The target is an archaeal ribonuclease P protein component 4, with the sequence: MTRRQKKKWIKEIARQQIERLFELAEMVSRTRPLLSDRYIHLAKRIGMRNRVRIPTHLKRRMCKHCGKYLIPGRTCRVRLNGTCVVVTCLACNKQTRYPYYRRQNPPNDRIKHQNRTP

The starting binder is an antibody Fv, with heavy and light variable domains: VH: EVQLVQSGAEVKKPGESLKISCKGSGYTFTSYDIGWVRQMPGKGLEWMGDIYPELDVITYSEKFKVQVTISADKSISTAYLQWSSLKASDTAMYYCARLPSIFADDDEEYEEYWGQGTLVTVSS VL: DIVMTQTPLSLSVTPGQPASISCRSSQSLLDDDGDTNLHWYLQKPGQSPQLLIYKASNRASGVPDRFSGSGSGTDFTLKISRVEAEDVGVYYCSQSLQIPITFGQGTKVEIK

In silico complex, binder last:
């Protein structure tokens, strides 16, 4: 196994650990929100130390400014603003905007998906 | 300052178990591989394996894969090398070493630090 | 496994004179990133090994400039421009290109 192969292997394990930590954060998000936030902080640290990007769909479950786990209606507010989804973190009051588009003929749903689907 | 401090010398009989330790200090323990190297009396260096403590990623030499177990306890910044049943041929000096980060691209992070060694003597 | 062969296995040097140690690998140590995964170590009497040269030609931190490494592919050389009493010990080359990591047999350097 070469140095490049070992780096790739370590990055894959890191990705798996990040994914598991987001699963744990969701599982405890309603009952133990501080523990949920700790899992997210750990996942972010693992990503940084091993140079692994958190997948976009998971990254949007956390506040990029303060690191809180985002729960619509509890720790964040989600609004549609014409062409984008605006997520307001209720812990730090900072906003993140995501592109939103609508298919002209969506199957039975005018708004099919947001980038932040769990 | 980075230091690796190994457990003391051991005198054992064949068939006994043994766990020797390597405690790292002065750096973020989980960010670097800890390797184990054997030196039999009067002989050269042999790489046995290493562990990346952050994720418990362990790599073994095939020669040693079934003979020893490498592990770490992140809470006390300590790596371990362990035998379930020692043989006389396990008599050697054992070193731990902190290897360069696999993510380092430049010279400022290409450093190695070695423990003082643990002499293991196995005699019947 | 990559075999590392050192020559000579023993070397007696008059203080202040140059010394040269050769290391040959059974295959090229050049990786896809352009790095040569060949390293040199010194083990002084009664001490742990210490890194001298990494990636064929780079001096480790704190290593005097009288130590230099050269070579590429399969043939490598460690040179000491002026041997001092503190340079006695056993010198090892190693490769980190492939698992298992392997070492040369060692070259014992002593002062005559």

Binder residues are labelled heavy or light and are numbered sequentially along each chain, not by an antibody numbering scheme. All structures and binding outcomes here are computed predictions, and none comes from an assay.

The site covers the target's N-terminus, the helix that follows, and a second helical stretch leading into Arg51. It is strongly basic, with target Arg3, Arg4, Lys6, Lys7, Lys11, Arg49 and Arg51 accompanying the nonpolar Trp9, Ile10, Ile13, Ala14 and Ile46.

In the starting complex, heavy Asp33 and Asp50 form salt bridges with target Lys6, heavy Glu54 with target Arg49, and light Asp33 with target Arg4. Heavy Tyr52, Leu55 and Val57 in CDR-H2 and heavy Ile102 and Phe103 in CDR-H3 gather around target Ile10, while light Ile99 lies against target Met1. Each design is built on and compared with the baseline, the best design so far, which is initially this Fv.

Replacing heavy Glu54 with Asp gives a predicted grip on the target that is tighter than before. The shorter CDR-H2 side chain keeps the salt bridge with target Arg49 and adds a hydrogen bond to target Asn50, although heavy Thr30 loses its hydrogen bond to that arginine. In this setting, a carboxylate held closer to the backbone seems well placed to serve both target residues. This design becomes the baseline.

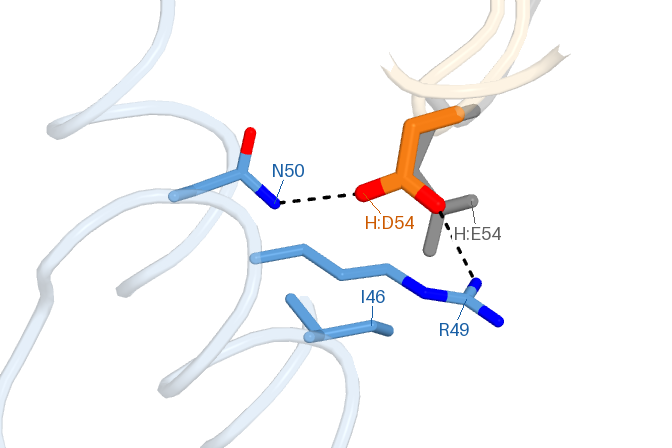
Heavy Glu54 to Asp is shown with target Ile46, Arg49 and Asn50, with the old side chain gray, the new one orange and the target's residues blue. In every panel, a dashed line is a polar contact in that particular model; the discussion ignores those that don't recur across predictions.

A design combining heavy Leu99 to Thr, Ile102 to Leu and Phe103 to Pro with light Ala56 to Val is judged far worse than the baseline in predicted binding. In the baseline, heavy Ile102 rests against target Arg3, Lys6 and Lys7, and heavy Phe103 spans target Lys7, Ile10, Lys11, Asn50 and Arg51. The other two positions make no consistent contact. The variant cannot be placed reliably on the target. Proline removes the aromatic ring and may distort CDR-H3, but its share of the loss cannot be separated. None of the replacements is kept.

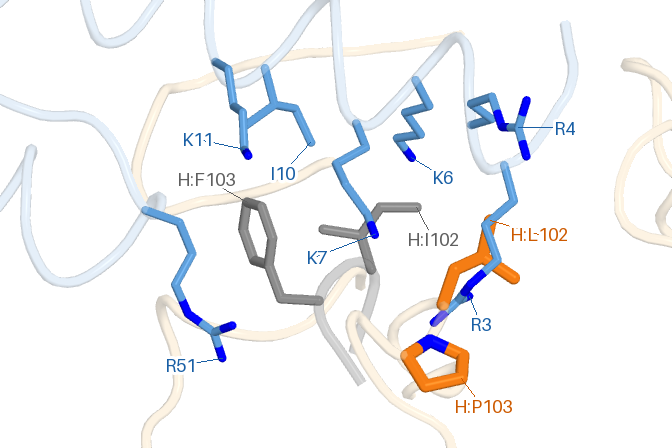
Heavy Phe103 to Pro and Ile102 to Leu are overlaid on the earlier pose, near target Arg3, Lys7, Ile10 and Arg51.

With heavy Asp33 to Ser and Ile102 to Leu in place, the binder is expected to bind the target less well. It adopts a different pose, in which heavy Leu102 lies against target Met48 and heavy Ser33 only grazes that residue. The CDR-H1 salt bridge to target Lys6 is gone, as is the packing of heavy position 102 on the first helix. Losing a charged anchor could explain the move, though neither replacement is tested alone. The baseline stands.

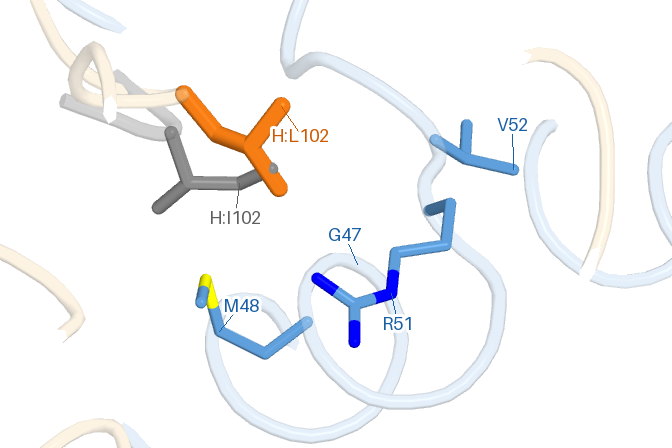
Heavy Ile102 to Leu is shown with the old binder laid onto the new pose, beside target Gly47, Met48, Arg51 and Val52.

In the heavy Ile102 to Arg design, modelled recognition of the target is far poorer than in the baseline. Isoleucine offers a neutral surface to target Arg3, Lys6 and Lys7, whose side chains have long hydrocarbon stems. Arginine brings extra length and a positive charge into this cationic cluster, and no dependable pose results. Repulsion and crowding are likely causes, and the replacement is dropped.

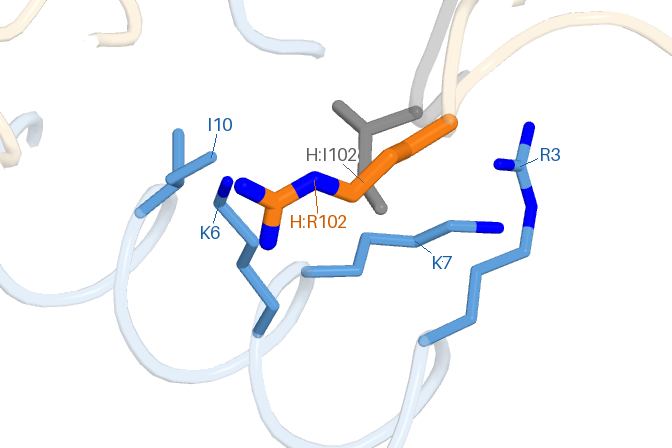
Heavy Ile102 to Arg is overlaid on the earlier pose, among target Arg3, Lys6, Lys7 and Ile10.

Heavy Phe103 to Gln loosens the predicted grip. Glutamine keeps the backbone hydrogen bond to target Arg51 and still meets target Asn50, but it gives up the ring's packing against target Lys7, Ile10, Lys11 and Arg51. Elsewhere, heavy Leu55 reaches target Ile46 and heavy Asp105 pairs with target Arg51. These gains apparently do not make up for the lost nonpolar surface, and the baseline is unchanged.

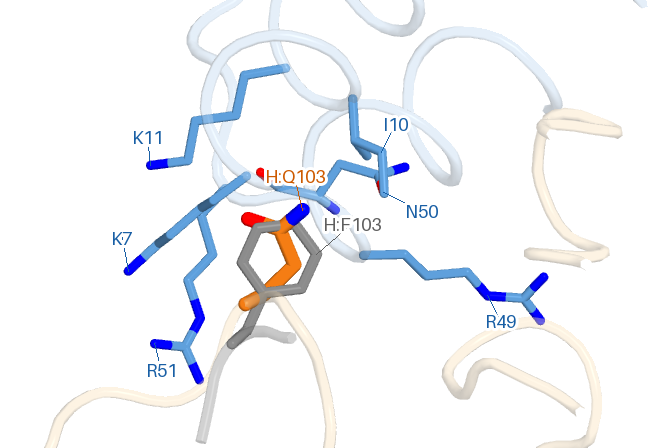
Heavy Phe103 to Gln is shown with target Lys7, Ile10, Lys11, Asn50 and Arg51.

Compared with the baseline, heavy Thr59 to Ser is judged about equivalent in computed binding. This CDR-H2 threonine only brushes target Met1, Lys6 and Trp9, and serine stays in similarly faint contact with Met1 and Trp9. Heavy Ile102 also slips off target Arg3. The threonine methyl group appears to matter little here, and the replacement is not carried forward.

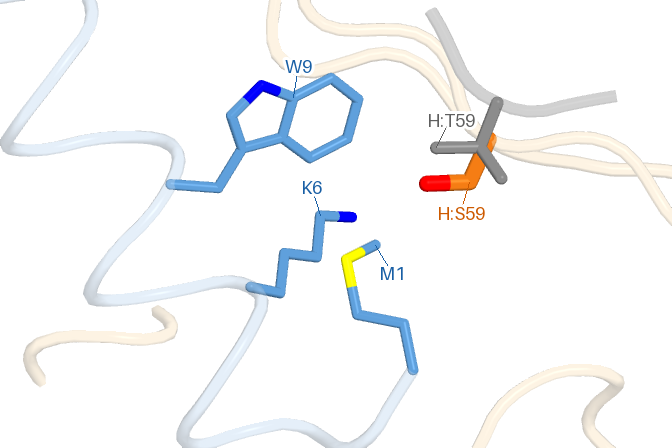
Heavy Thr59 to Ser is shown beside target Met1, Lys6 and Trp9.

With heavy Asp50 to Gln and Leu55 to Ile, the binder is predicted to bind far worse. In the baseline, heavy Asp50 pairs with target Lys6, and heavy Leu55 covers target Ile10, Ile13 and Ala14. Glutamine removes the negative charge, while isoleucine moves the branch point next to the backbone and may fit the helix face less well. Either or both could explain why no convincing complex emerges. Both are discarded.

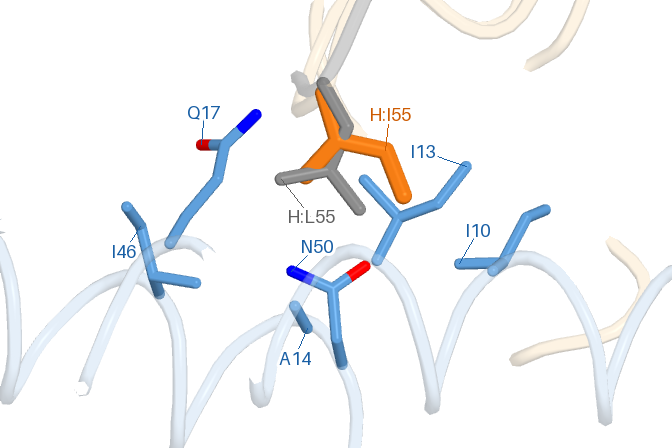
Heavy Leu55 to Ile is overlaid on the earlier pose, near target Ile10, Ile13, Ala14 and Ile46.

In the design with heavy Phe103 to Leu and light Asn37 to Trp, predicted recognition improves over the baseline. Heavy Leu103 loses target Ile10 but retains the ring's other packing partners and the backbone hydrogen bond to target Arg51. In CDR-L1, where light Asn37 has no stable contact, tryptophan packs against target Arg3, as a broad indole face often does with arginine.

The backbone hydrogen bond between heavy Ser101 and target Arg3 gives way to one from light Leu97, and heavy Asp105 and Glu108 gain salt bridges with target Arg51. The added light-chain contact is a plausible contributor, but neither replacement can be credited alone. Both enter the baseline.

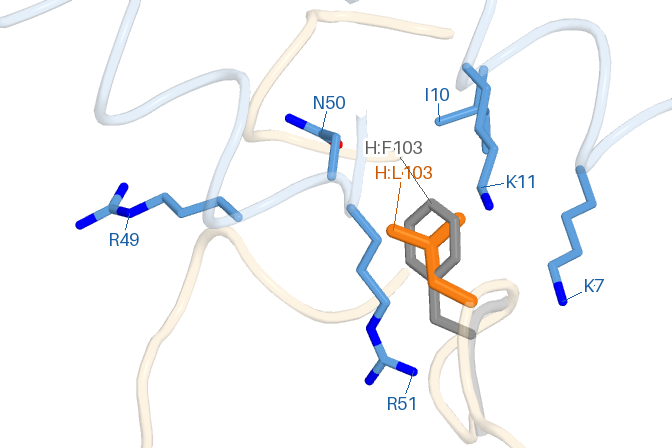
Heavy Phe103 to Leu is shown among target Lys7, Ile10, Lys11, Asn50 and Arg51.

Heavy Asp33 to Thr together with Asp105 to Thr leaves the modelled grip far looser than before. The baseline aspartates pair with target Lys6 and Arg51, respectively. Threonine can form hydrogen bonds but offers no countercharge, and the variant has no well-defined position on the target. Removing acids that face both segments of a basic site probably accounts for this. The baseline keeps both aspartates.

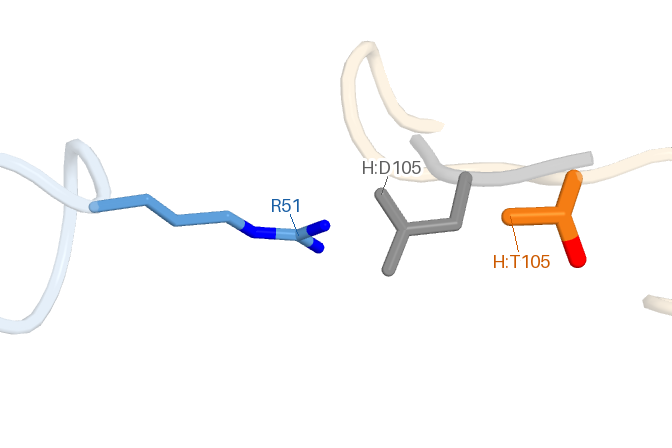
Heavy Asp105 to Thr is overlaid on the earlier pose, beside target Arg51.

The combination of heavy Tyr52 to His, Leu55 to Trp, Ser101 to Glu and Ile102 to Asp is judged far worse in predicted binding. In the baseline, heavy Tyr52, Leu55 and Ile102 all touch target Ile10, the tyrosine hydrogen-bonds to target Asn50, and heavy Ser101 skims target Arg3. The variant yields no trustworthy pose. Its added acids complement the target's overall charge, but that seems insufficient when so much nonpolar packing is reshaped or removed. The design is set aside.

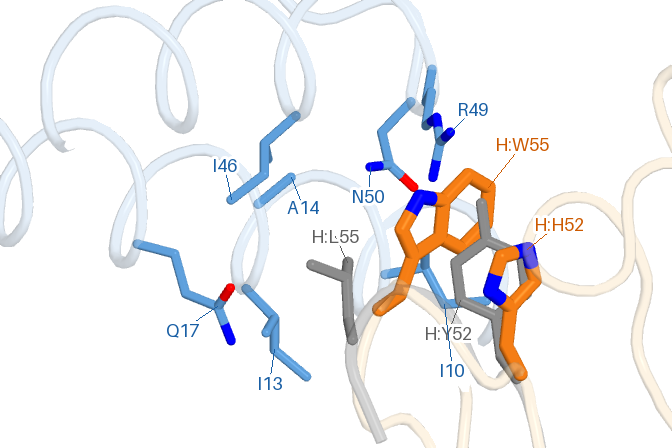
Heavy Leu55 to Trp and Tyr52 to His are overlaid on the earlier pose, near target Ile10, Ile13, Ala14 and Asn50.

With heavy Asp54 to Ser and Asp105 to Tyr in place, the binder is expected to bind about as well as the baseline. Heavy Ser54 keeps the hydrogen bond to target Asn50 but loses the packing and salt bridge with target Arg49. Heavy Tyr105 exchanges a salt bridge for packing against target Arg51, which heavy Leu103 no longer provides. Heavy Thr59 gains a hydrogen bond to target Lys6, and light Ile99 settles against target Met1. Gains and losses appear to cancel, suggesting that these salt bridges are replaceable. The baseline is retained.

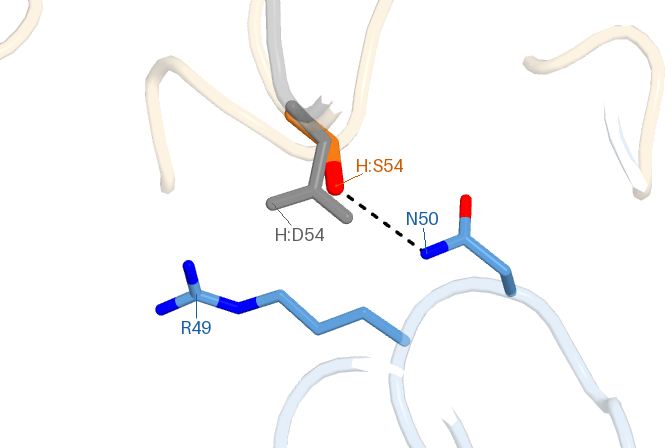
Heavy Asp54 to Ser is shown with target Arg49 and Asn50.

In the design with heavy Asp33 to Gln, Asp54 to Gln, Leu55 to His and Val57 to Lys, computed recognition is far poorer. The glutamines remove acidic partners of target Lys6 and Arg49. Histidine puts a polar ring where leucine meets the nonpolar helix face, and lysine puts a cation where valine meets target Trp9 and Ile10. No reliable complex is obtained, probably because charge matching and packing suffer together. None of these replacements is adopted.

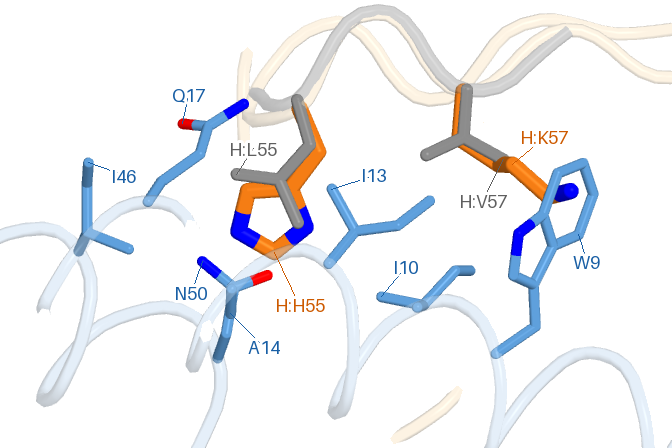
Heavy Leu55 to His and Val57 to Lys are overlaid on the earlier pose, near target Trp9, Ile10, Ile13 and Ala14.

Heavy Tyr52 to Met with Val57 to Met gives a much looser predicted grip. The original residues both contact target Ile10, with tyrosine also engaging target Asn50 and valine target Trp9. Methionine is nonpolar but flexible, and it lacks the tyrosine's ring and hydroxyl. The variant's placement is unresolved, which suggests that hydrophobicity alone does not satisfy this pair of positions. The baseline stays as it is.

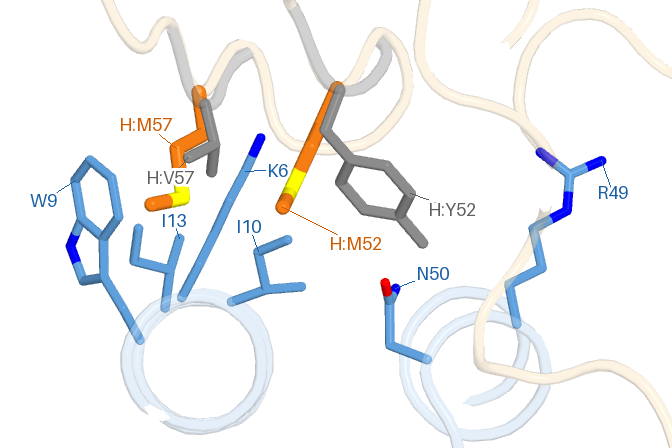
Heavy Tyr52 to Met and Val57 to Met are overlaid on the earlier pose, beside target Trp9, Ile10, Ile13 and Asn50.

Against the baseline, heavy Tyr52 to Thr with Val57 to Gln is judged far worse in modelled binding. Threonine is probably too short to reproduce the tyrosine's contacts with target Ile10 and Asn50, and glutamine brings a polar amide to target Trp9 and Ile10. With no credible pose, the separate effects remain unknown. Neither replacement is kept.

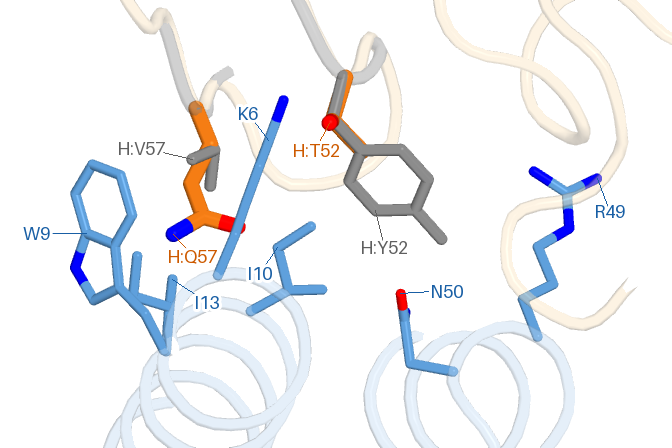
Heavy Tyr52 to Thr and Val57 to Gln are overlaid on the earlier pose, beside target Trp9, Ile10, Ile13 and Asn50.

With heavy Ser31 to Ala, Asp54 to Glu, Ile102 to Leu and Leu103 to Phe, the binder is predicted to bind better. Heavy Ala31 in CDR-H1 rests on target Arg49, whereas serine makes no lasting contact. Heavy Glu54 keeps the salt bridge and packing with that arginine, trading the hydrogen bond to target Asn50 for contact with target Ile46. Heavy Leu102 lies along target Arg3, Lys6 and Lys7 and gains a backbone hydrogen bond to Lys7, leaving target Ile10 to the restored heavy Phe103.

Nearby, heavy Leu55 shifts from target Ile10 and Asn50 to Gln17 and Ile46, heavy Val57 leaves target Ile10, and heavy Thr59 hydrogen-bonds to target Lys6. The improvement belongs to the set. Heavy Leu102 also occurs in poorer designs, and heavy Glu54 ranks below Asp in the starting background, so their value may depend on their neighbours. All four replacements are carried forward.

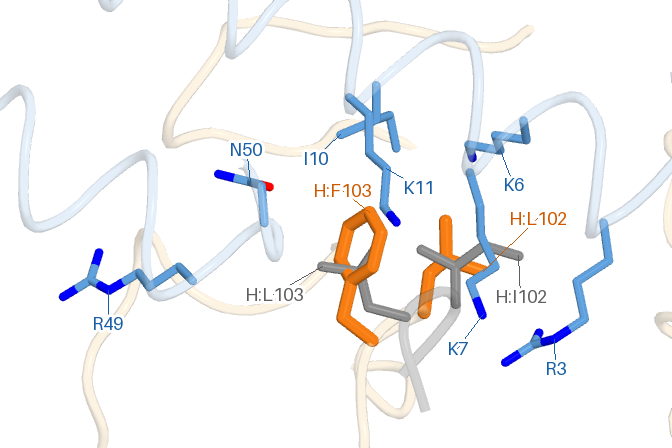
Heavy Leu103 to Phe and Ile102 to Leu are shown with target Arg3, Lys6, Lys7, Ile10, Lys11 and Asn50.

This design is the best overall, with predicted binding far better than at the start, although confidence in its modelled interface is only moderate. Because heavy positions 54 and 103 return to their original residues, the net replacements are heavy Ser31 to Ala, heavy Ile102 to Leu and light Asn37 to Trp.

Its sequence is: VH: EVQLVQSGAEVKKPGESLKISCKGSGYTFTAYDIGWVRQMPGKGLEWMGDIYPELDVITYSEKFKVQVTISADKSISTAYLQWSSLKASDTAMYYCARLPSLFADDDEEYEEYWGQGTLVTVSS VL: DIVMTQTPLSLSVTPGQPASISCRSSQSLLDDDGDTWLHWYLQKPGQSPQLLIYKASNRASGVPDRFSGSGSGTDFTLKISRVEAEDVGVYYCSQSLQIPITFGQGTKVEIK

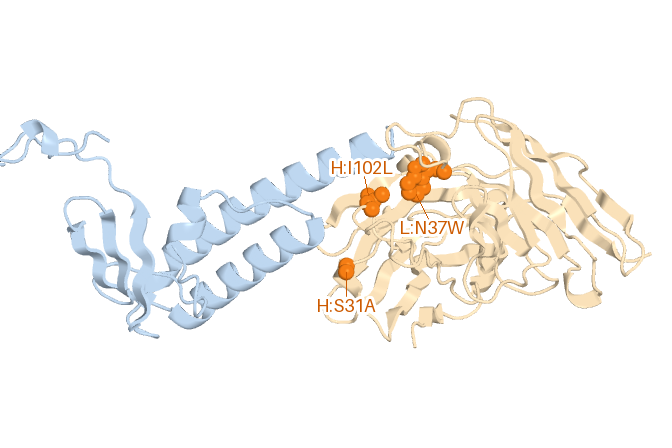
The whole final complex is shown with the target pale blue, the binder pale orange and the side chains that differ from the start as orange spheres.

The predictions favor a binder that combines well-placed acids with closely fitted nonpolar packing. Heavy Asp33 and Asp50 pair with target Lys6, and every design that removes either fares worse, though always alongside other replacements. Heavy Tyr52, Leu55 and Val57 cover the nonpolar helix face and target Asn50, and with the same caveat they are best left intact. In CDR-H3, the favored residues are aliphatic Ile or Leu at heavy 102 and hydrophobic Phe or Leu at heavy 103. Light Trp37 against target Arg3 and heavy Ala31 against target Arg49 extend the interface within improved combinations. Heavy 54 accepts Asp or Glu, and also Ser when heavy Asp105 becomes Tyr.

The clearest things to avoid are arginine at heavy 102 and glutamine at heavy 103, each of which weakens predicted binding on its own. The combined designs also argue against neutralizing the partners of target Lys6, putting proline at heavy 103, reshaping the CDR-H2 packing residues, or sacrificing nonpolar contacts to add negative charge simply because the target is basic.